Our target was universal stress protein, with this sequence: MCILVGLDGSEQSFKALRFALEEGKLRGKKVVAIHSLFGGDKTDMEDIERGEKILEEAKKIAEEYGVEFETHLLIRGKSPGEDIVEFAEEIEAELIVLGMRRRSLVEEIVLGKAAKFVVVKAKQPVVLVK

The starting design was a 73-residue minibinder: RSRAALRAFKREARRVGRSDLGVSEVSPDVIVVLNIDGKWYMLDIDDDGRAYLTVYDLATDEVTRRELDLDEQ

Predicted starting complex, target first:
Amino acid sequence: MCILVGLDGSEQSFKALRFALEEGKLRGKKVVAIHSLFGGDKTDMEDIERGEKILEEAKKIAEEYGVEFETHLLIRGKSPGEDIVEFAEEIEAELIVLGMRRRSLVEEIVLGKAAKFVVVKAKQPVVLVK
Amino acid sequence: RSRAALRAFKREARRVGRSDLGVSEVSPDVIVVLNIDGKWYMLDIDDDGRAYLTVYDLATDEVTRRELDLDEQ
Repeated sequence: MCILVGLDGSEQSFKALRFALEEGKLRGKKVVAIHSLFGGDKTDMEDIERGEKILEEAKKIAEEYGVEFETHLLIRGKSPGEDIVEFAEEIEAELIVLGMRRRSLVEEIVLGKAAKFVVVKAKQPVVLVK
Repeated sequence: RSRAALRAFKREARRVGRSDLGVSEVSPDVIVVLNIDGKWYMLDIDDDGRAYLTVYDLATDEVTRRELDLDEQ
């Protein structure tokens, strides 16, 4: 079983990555990072290149931790929330880790669209990293 | 400081049927969410080291929040 982290390229998502890598190191678990694109008319080459750069940066960060690590750019006609929940089941993830993007509603539990979908649908514990 | 909060989180998770929380450390930067039987159980820590459980009942929209006892084992 492994730890899944969702990356959208925000600083919060990279903070989530570092949390996941530290947990993976402490618990001896593989860490898997994904970036989700819908595909079709909604996704262009610039989006794909940006997603590849996000995942390459994640690989560089993971080298600092010495944890088994892999990345996937998912282009499957799904929203990021759907991809996270479904991919977590596919890889038998034991934990899902996401960044919280909001700073405008500090002290309130206000979730972005992807995170809200995940906490409602996921069977695994979800860690939200500020 | 965070170790007492983590113990409290694990205690509350066990009470709702979750034997393994899946996290080794917690801090004010982290919220842990469990979704069990139509309720969200949100576990968080404030800057003073106090730990809380917030329960959202998705069927009724009722919300409760209580401070966790860090001295309970």

Every structure and binding outcome here was a prediction from a modeled interface, not a measurement.

The first design made three replacements in the binder: E25R, P28V and V30I. Loop residues E25 and P28 had hydrogen-bonded through their backbones to target E23 and K130, respectively, while V30, on the first strand, lay against target F19 and V127. Our model estimated that binding hardly changed. R25 reached target E22 and I30 reached target V129, without evident net benefit, so the starting design remained our baseline.

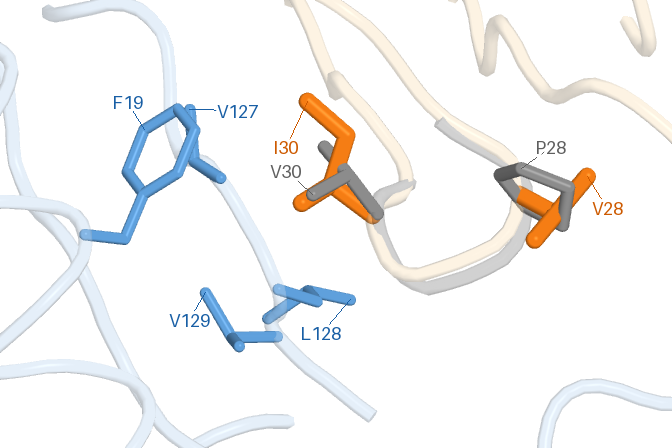
V30I and P28V, with old side chains gray, new ones orange, and target F19, V127, L128 and V129 blue. Here and below, any dashes link polar atoms that lie close in one sampled model; the text goes by what most predictions agree on, which may be fewer bonds.

The next design paired E25R and V30I with V32I, at a strand position that grazed target V126 and V127. This combination was predicted to bind better, and all three replacements entered the baseline. R25 met target E22 and L26, and the larger I30 added target V129, plausibly covering more hydrophobic surface. I32 still only grazed the target, so its contacts did not explain the difference from the first design.

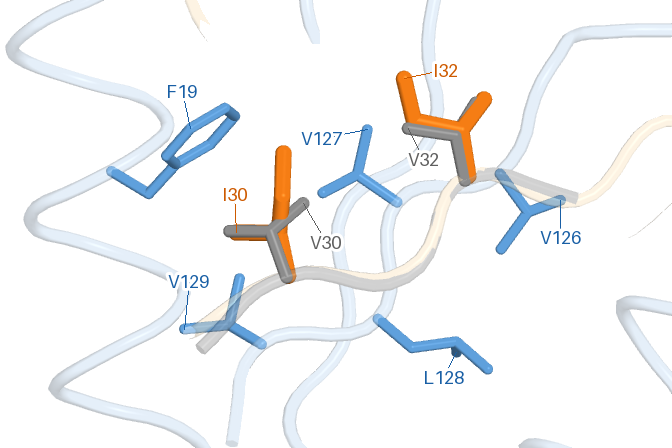
V30I and V32I beside target F19 and V126 through V129.

Then came L21P, V33T and D44G. Binder L21 had brushed target L95 and P125, and D44 had no steady partner. Binder V33 paired backbones with target V126 and touched V119 and L128. Against the baseline, predicted binding was far worse. T33 hydrogen-bonded to target V126 but lost L128, suggesting that a hydroxyl suited this greasy site poorly, though proline or glycine could also have disturbed the binder.

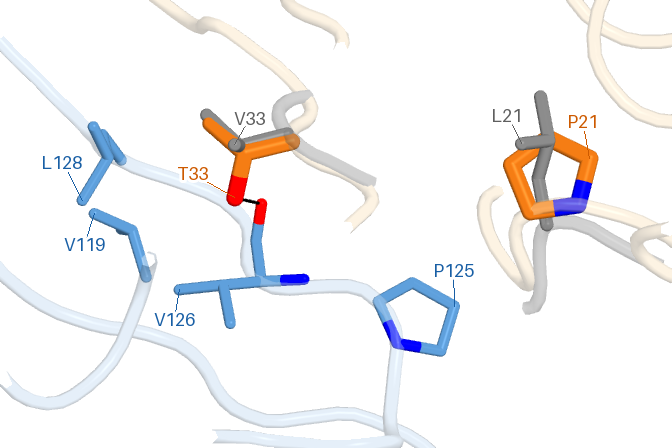
V33T and L21P with target V119, P125, V126 and L128.

P28D, I31E and N35I followed. Binder P28 had bonded to target K130, I31 lay against target M100, I109 and K130, and N35 hydrogen-bonded to the backbone of target V119 and V120. The model estimated greatly diminished binding. It could not place the binder reliably, so the cost of putting a charge beside hydrophobic residues was only one possible explanation.

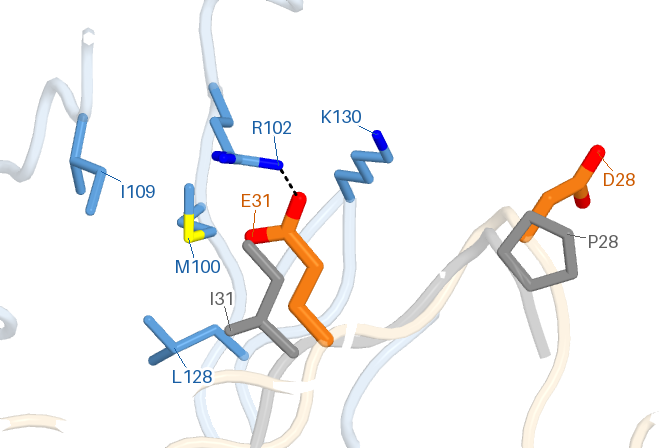
I31E and P28D with target M100, R102, I109, L128 and K130.

Another design combined I30P, N35V and R65Q. Binder I30 had covered target F19, V127 and V129, N35 bonded to the target backbone, and R65 skimmed target E107. These replacements were predicted to make it bind far worse. No dependable complex emerged, but proline, lacking a backbone amide hydrogen, might have disrupted the first strand.

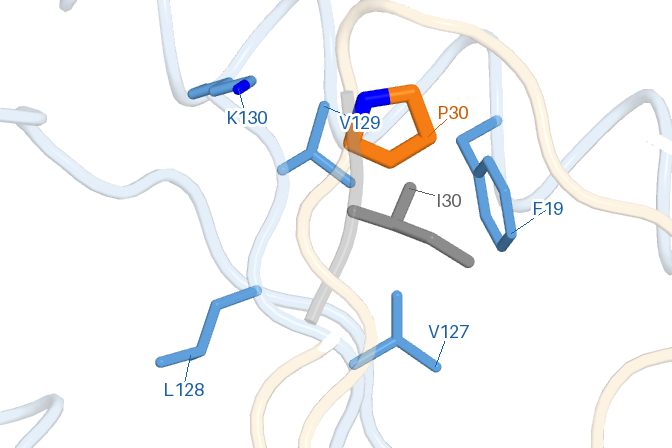
I30P with target F19 and V127 through K130.

Next were L21Q, D29E and R65Q. Binder L21 and R65 had made only glancing contacts, whereas D29 formed a salt bridge with target R102. Relative to the baseline, the prediction was much poorer. E29 kept its backbone pairing with target K130 but lost the bridge, and binder R18 left target P125. No single cause could be separated out.

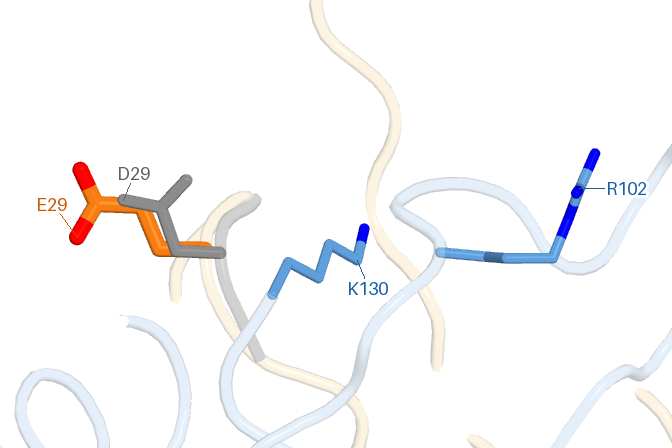
D29E beside target R102 and K130.

G22Y, V23K and S24Y changed consecutive loop positions. G22 had bonded through its backbone to target R27, V23 touched target L95, and S24 hydrogen-bonded to target E23. Our model estimated a large drop in binding. Y22 had no steady contact, K23 took over the bond to target R27, and Y24 lay on target R27 and L95, abandoning E23. The bulkier residues had apparently shifted the loop.

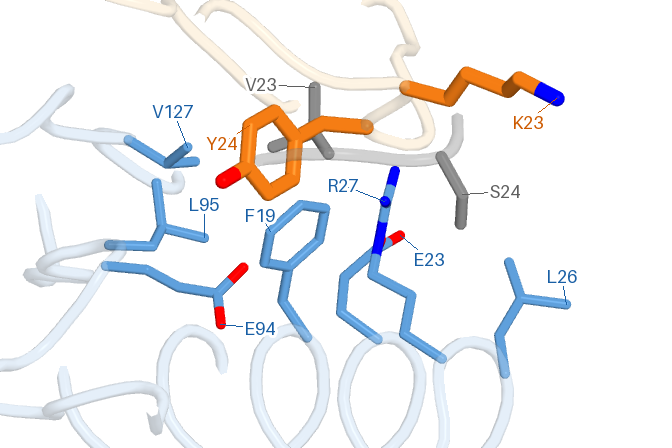
S24Y and V23K with target E23, R27, L95 and their neighbors.

We then saw R18L, I32G and N35V. Binder R18 had bonded to the backbone of target K123 and touched P125, I32 made slight contact, and N35 bonded to target V119 and V120. This version was expected to bind far worse. L18 disengaged, and V35 touched target V119 without hydrogen bonding. Lost polar contacts and a floppier strand could both have contributed.

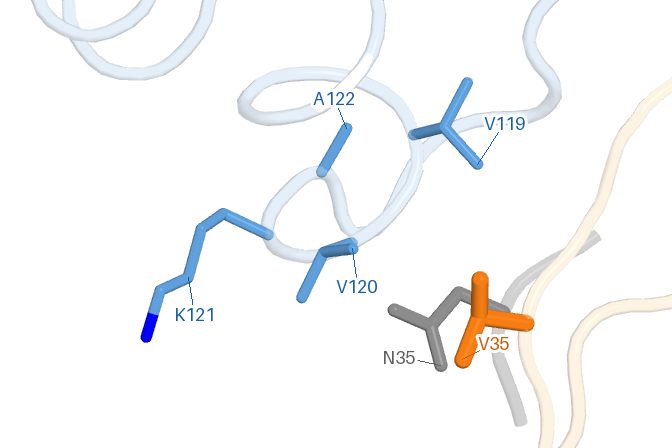
N35V beside target V119 through A122.

In the design with L21F, R25E and I32L, binder positions 21 and 32 had been peripheral, while R25 rested on target E22 and L26 and bonded to E23. Compared with the baseline, modeled binding fell sharply. F21 gained contact with target P125 and L32 remained marginal, but E25 scarcely reached the helix, perhaps disfavored by target E22 and E23.

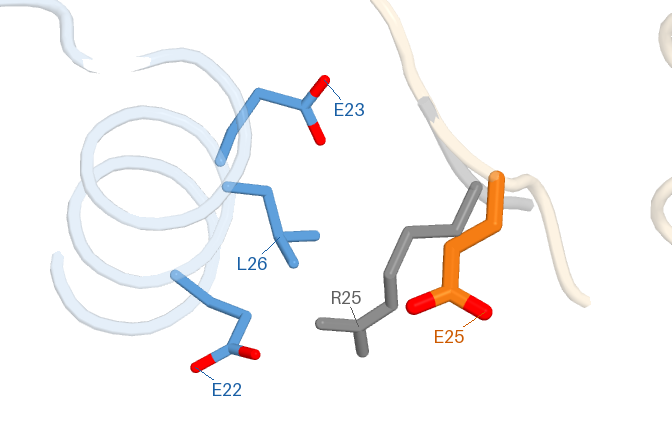
R25E with target E22, E23 and L26.

S24N, V33G and R65L came next. Binder S24 had engaged target E23 and R27, V33 sat against target V119 and L128, and R65 skimmed target E107. The model estimated much weaker binding. N24 hydrogen-bonded to target R27, and L65 had no steady partner. G33 kept only its backbone pairing, suggesting that this position also needed side-chain packing.

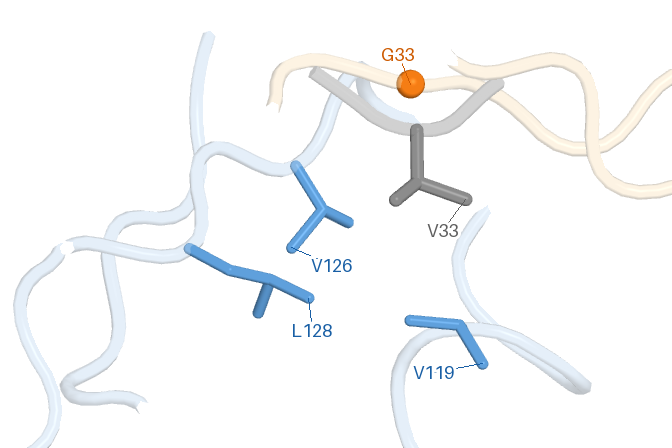
V33G with target V119, V126 and L128.

The following design carried R25Y, N35K and D44K. Binder R25 had leaned on target E22 and L26, N35 bonded to target V119 and V120, and D44 was unengaged. The resulting binder was predicted to be far worse. Y25 added target F19 but lost the bond to E23, and K35 lost the bond to target V119. K44 touched target V106 but sat near K130, where repulsion may have hurt.

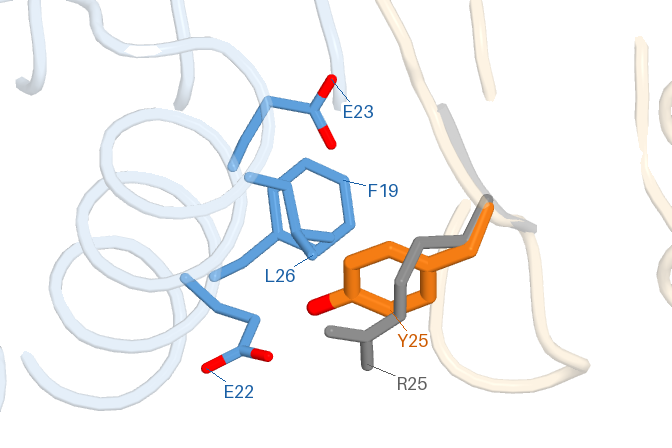
R25Y with target F19, E22, E23 and L26.

I30T, V33A and N35Q all fell on the first strand, where I30 and V33 had supplied hydrophobic packing and N35 bonded to the target backbone. Versus the baseline, the computed result was far worse. T30 lost target V129, A33 lost target V119 and L128, and Q35 bonded only to target V120. The smaller side chains at 30 and 33 probably left the interface underfilled.

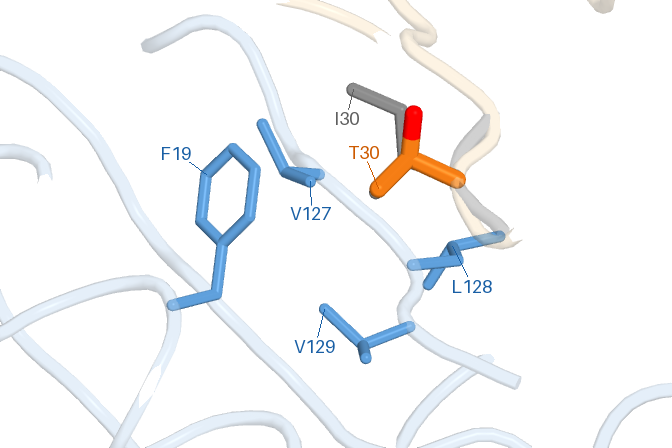
I30T with target F19, V127, L128 and V129.

Then came R25H, P28R and D29E. Binder R25 had touched target E22 and L26, P28 bonded to target K130, and D29 bridged to target R102. Our model estimated essentially unchanged binding. H25 spread across target F19, E22 and L26 and hydrogen-bonded to E23, while R28 and E29 retained their backbone bonds. The lost salt bridge seemed either dispensable or compensated for, and the baseline stayed.

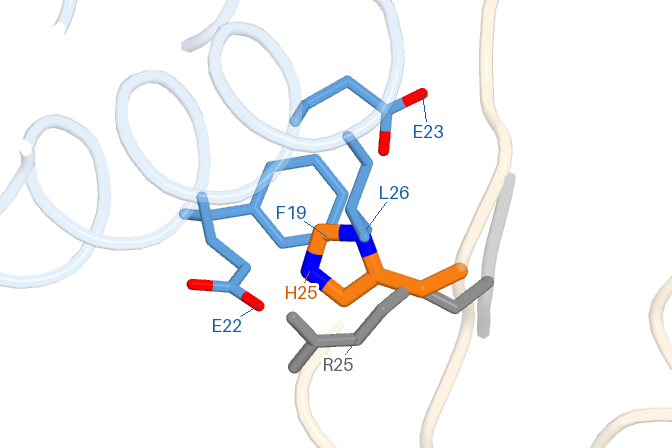
R25H with target F19, E22, E23 and L26.

Another design introduced S24T, M42R and R65Q. Binder S24 had bonded to target E23, M42 touched target I109, and R65 skimmed target E107. It was predicted to bind about as well and was not adopted. T24 preserved the hydroxyl and its bond, R42 still touched target I109, probably through its aliphatic stem, and Q65 made no lasting contact. With D29E and R65Q each now tolerated in other company, L21Q became the likelier culprit in their earlier combination.

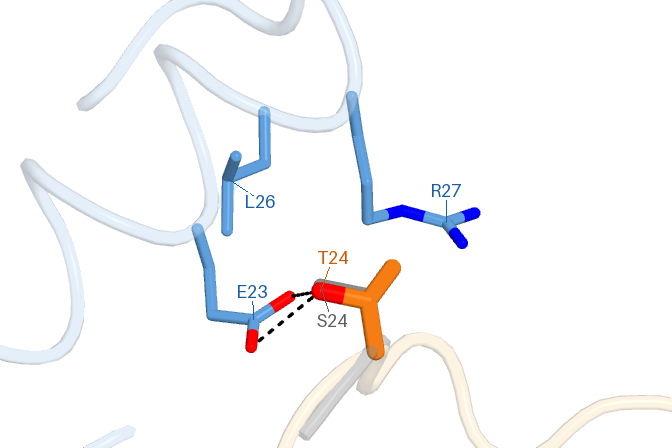
S24T beside target E23, L26 and R27.

R18E, I30Q and L34V followed. Binder R18 and L34 had both touched target P125, and I30 covered target F19, V127 and V129. Against the baseline, predicted binding was much weaker. V34 kept its contact, but E18 disengaged and Q30 lost target V129. As with threonine, a polar residue at 30 seemed a poor match, though its effect was not isolated.

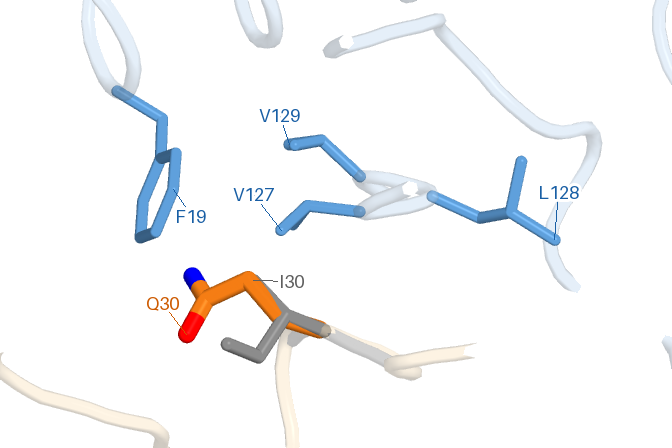
I30Q with target F19, V127, L128 and V129.

Next were G22W, I31M and L34W. Binder G22 had bonded to target R27, I31 touched target M100, I109 and K130, and L34 rested on target P125. The model estimated a steep loss of binding. W22 lay against target R27, M31 traded packing on target I109 and K130 for L128, and W34 hardly reached target P125. Binder V23 also left target L95, hinting that the tryptophans were too bulky.

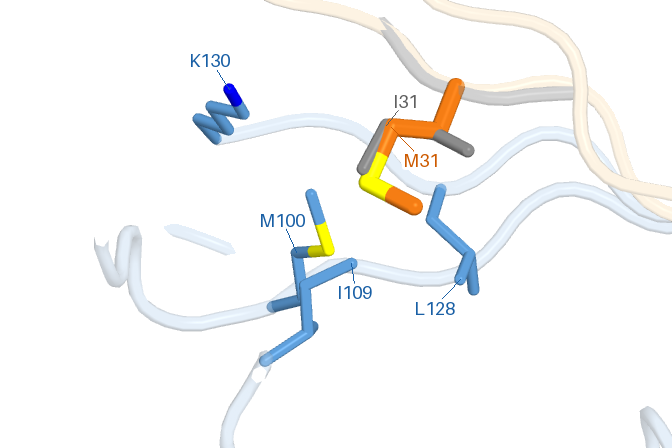
I31M with target M100, I109, L128 and K130.

We then saw G22P, V23I and W40L. Binder G22 had bonded to target R27, V23 touched target L95, and W40, on the second strand, covered target V119 and V120. These replacements were predicted to make it bind better, and all three joined the baseline. P22 kept the backbone bond and touched target E94, while I23 added target V127. L40 retained target V119, and binder L58 picked up target V120. A stiffer, better-packed loop may have outweighed losing the salt bridge from binder D20 to target R27 and the bond from binder N35 to target V119.

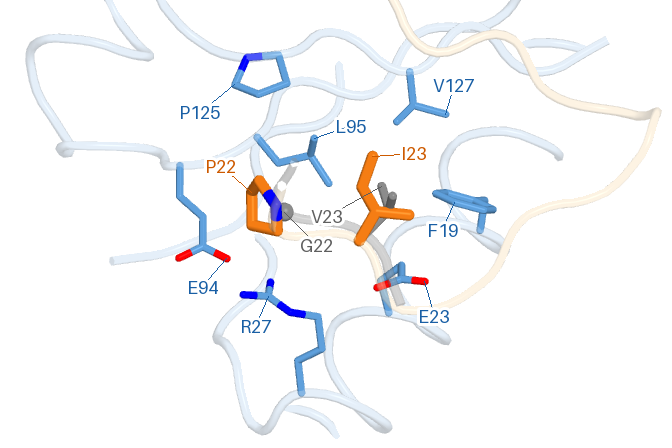
G22P and V23I with target R27, E94, L95, V127 and their neighbors.

On that baseline came L21F, S24D and I31R. Binder L21 had now settled on target P125, S24 bonded to target E23, and I31 touched target M100 and K130. By comparison, predicted binding was worse. F21 kept its contact, and D24 gained a salt bridge to target R27 but faced the like charge of E23. R31 shifted onto target I109 and L128. Either new charge might have been poorly accommodated.

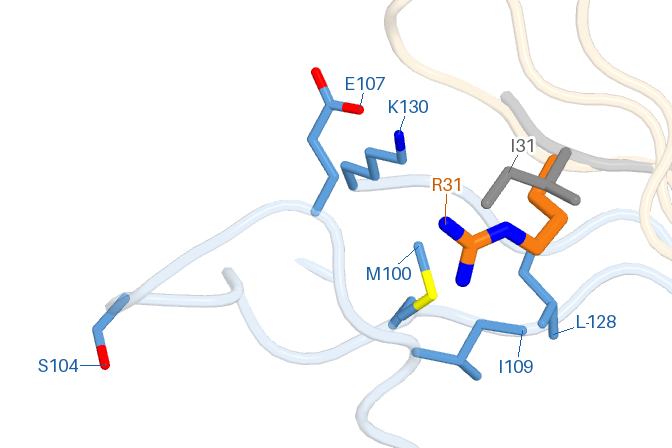
I31R with target M100, I109, L128, K130 and their neighbors.

L34R, N35F and L40D replaced residues that had contacted target P125, V120 and V119, respectively. Our model estimated diminished binding. R34 kept its contact, F35 exchanged a hydrogen bond for packing, and D40 only grazed the target's valines. Losing the amide and bringing a carboxylate to a hydrophobic patch were both plausible costs.

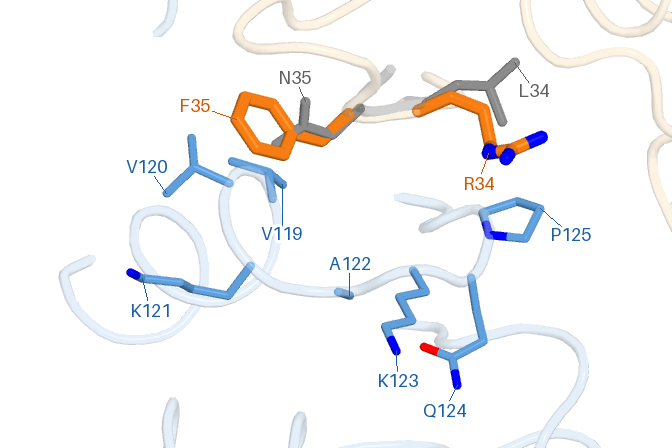
N35F and L34R with target V119 through P125.

The best design overall therefore carried G22P, V23I, E25R, V30I, V32I and W40L, and was predicted to bind far better than the start: RSRAALRAFKREARRVGRSDLPISRVSPDIIIVLNIDGKLYMLDIDDDGRAYLTVYDLATDEVTRRELDLDEQ

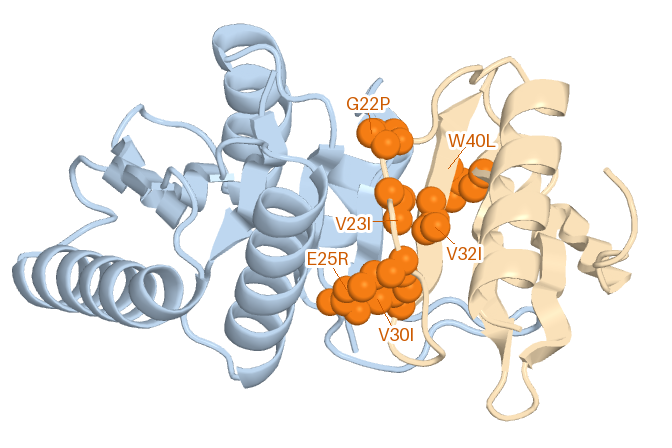
The final complex, with the target pale blue, the binder pale orange, and side chains differing from the start as orange spheres.

So what did this target want? Because replacements came in groups, each preference was an inference. The predictions favored a binder that paired its backbone with target V126, L128 and K130 and backed that pairing with branched hydrophobic side chains: I30 against target F19, V127 and V129, I31 against target M100, and V33 against target V119 and L128. Alongside these, they favored L34 on target P125, N35 bonding to the backbone of target V120, and a hydrophobic residue at binder position 40.

In the binder's loop, they favored proline at 22, isoleucine at 23 against target L95 and V127, a small hydroxyl-bearing residue at 24 for target E23, and arginine or histidine at 25 beside that acidic helix. Keeping binder R18 near target P125 also looked useful.

The predictions argued against proline or glycine in the pairing strand, small or polar residues at binder positions 30 and 33, charge at 31, giving up N35, and bulky aromatics at 22, 24 or 34.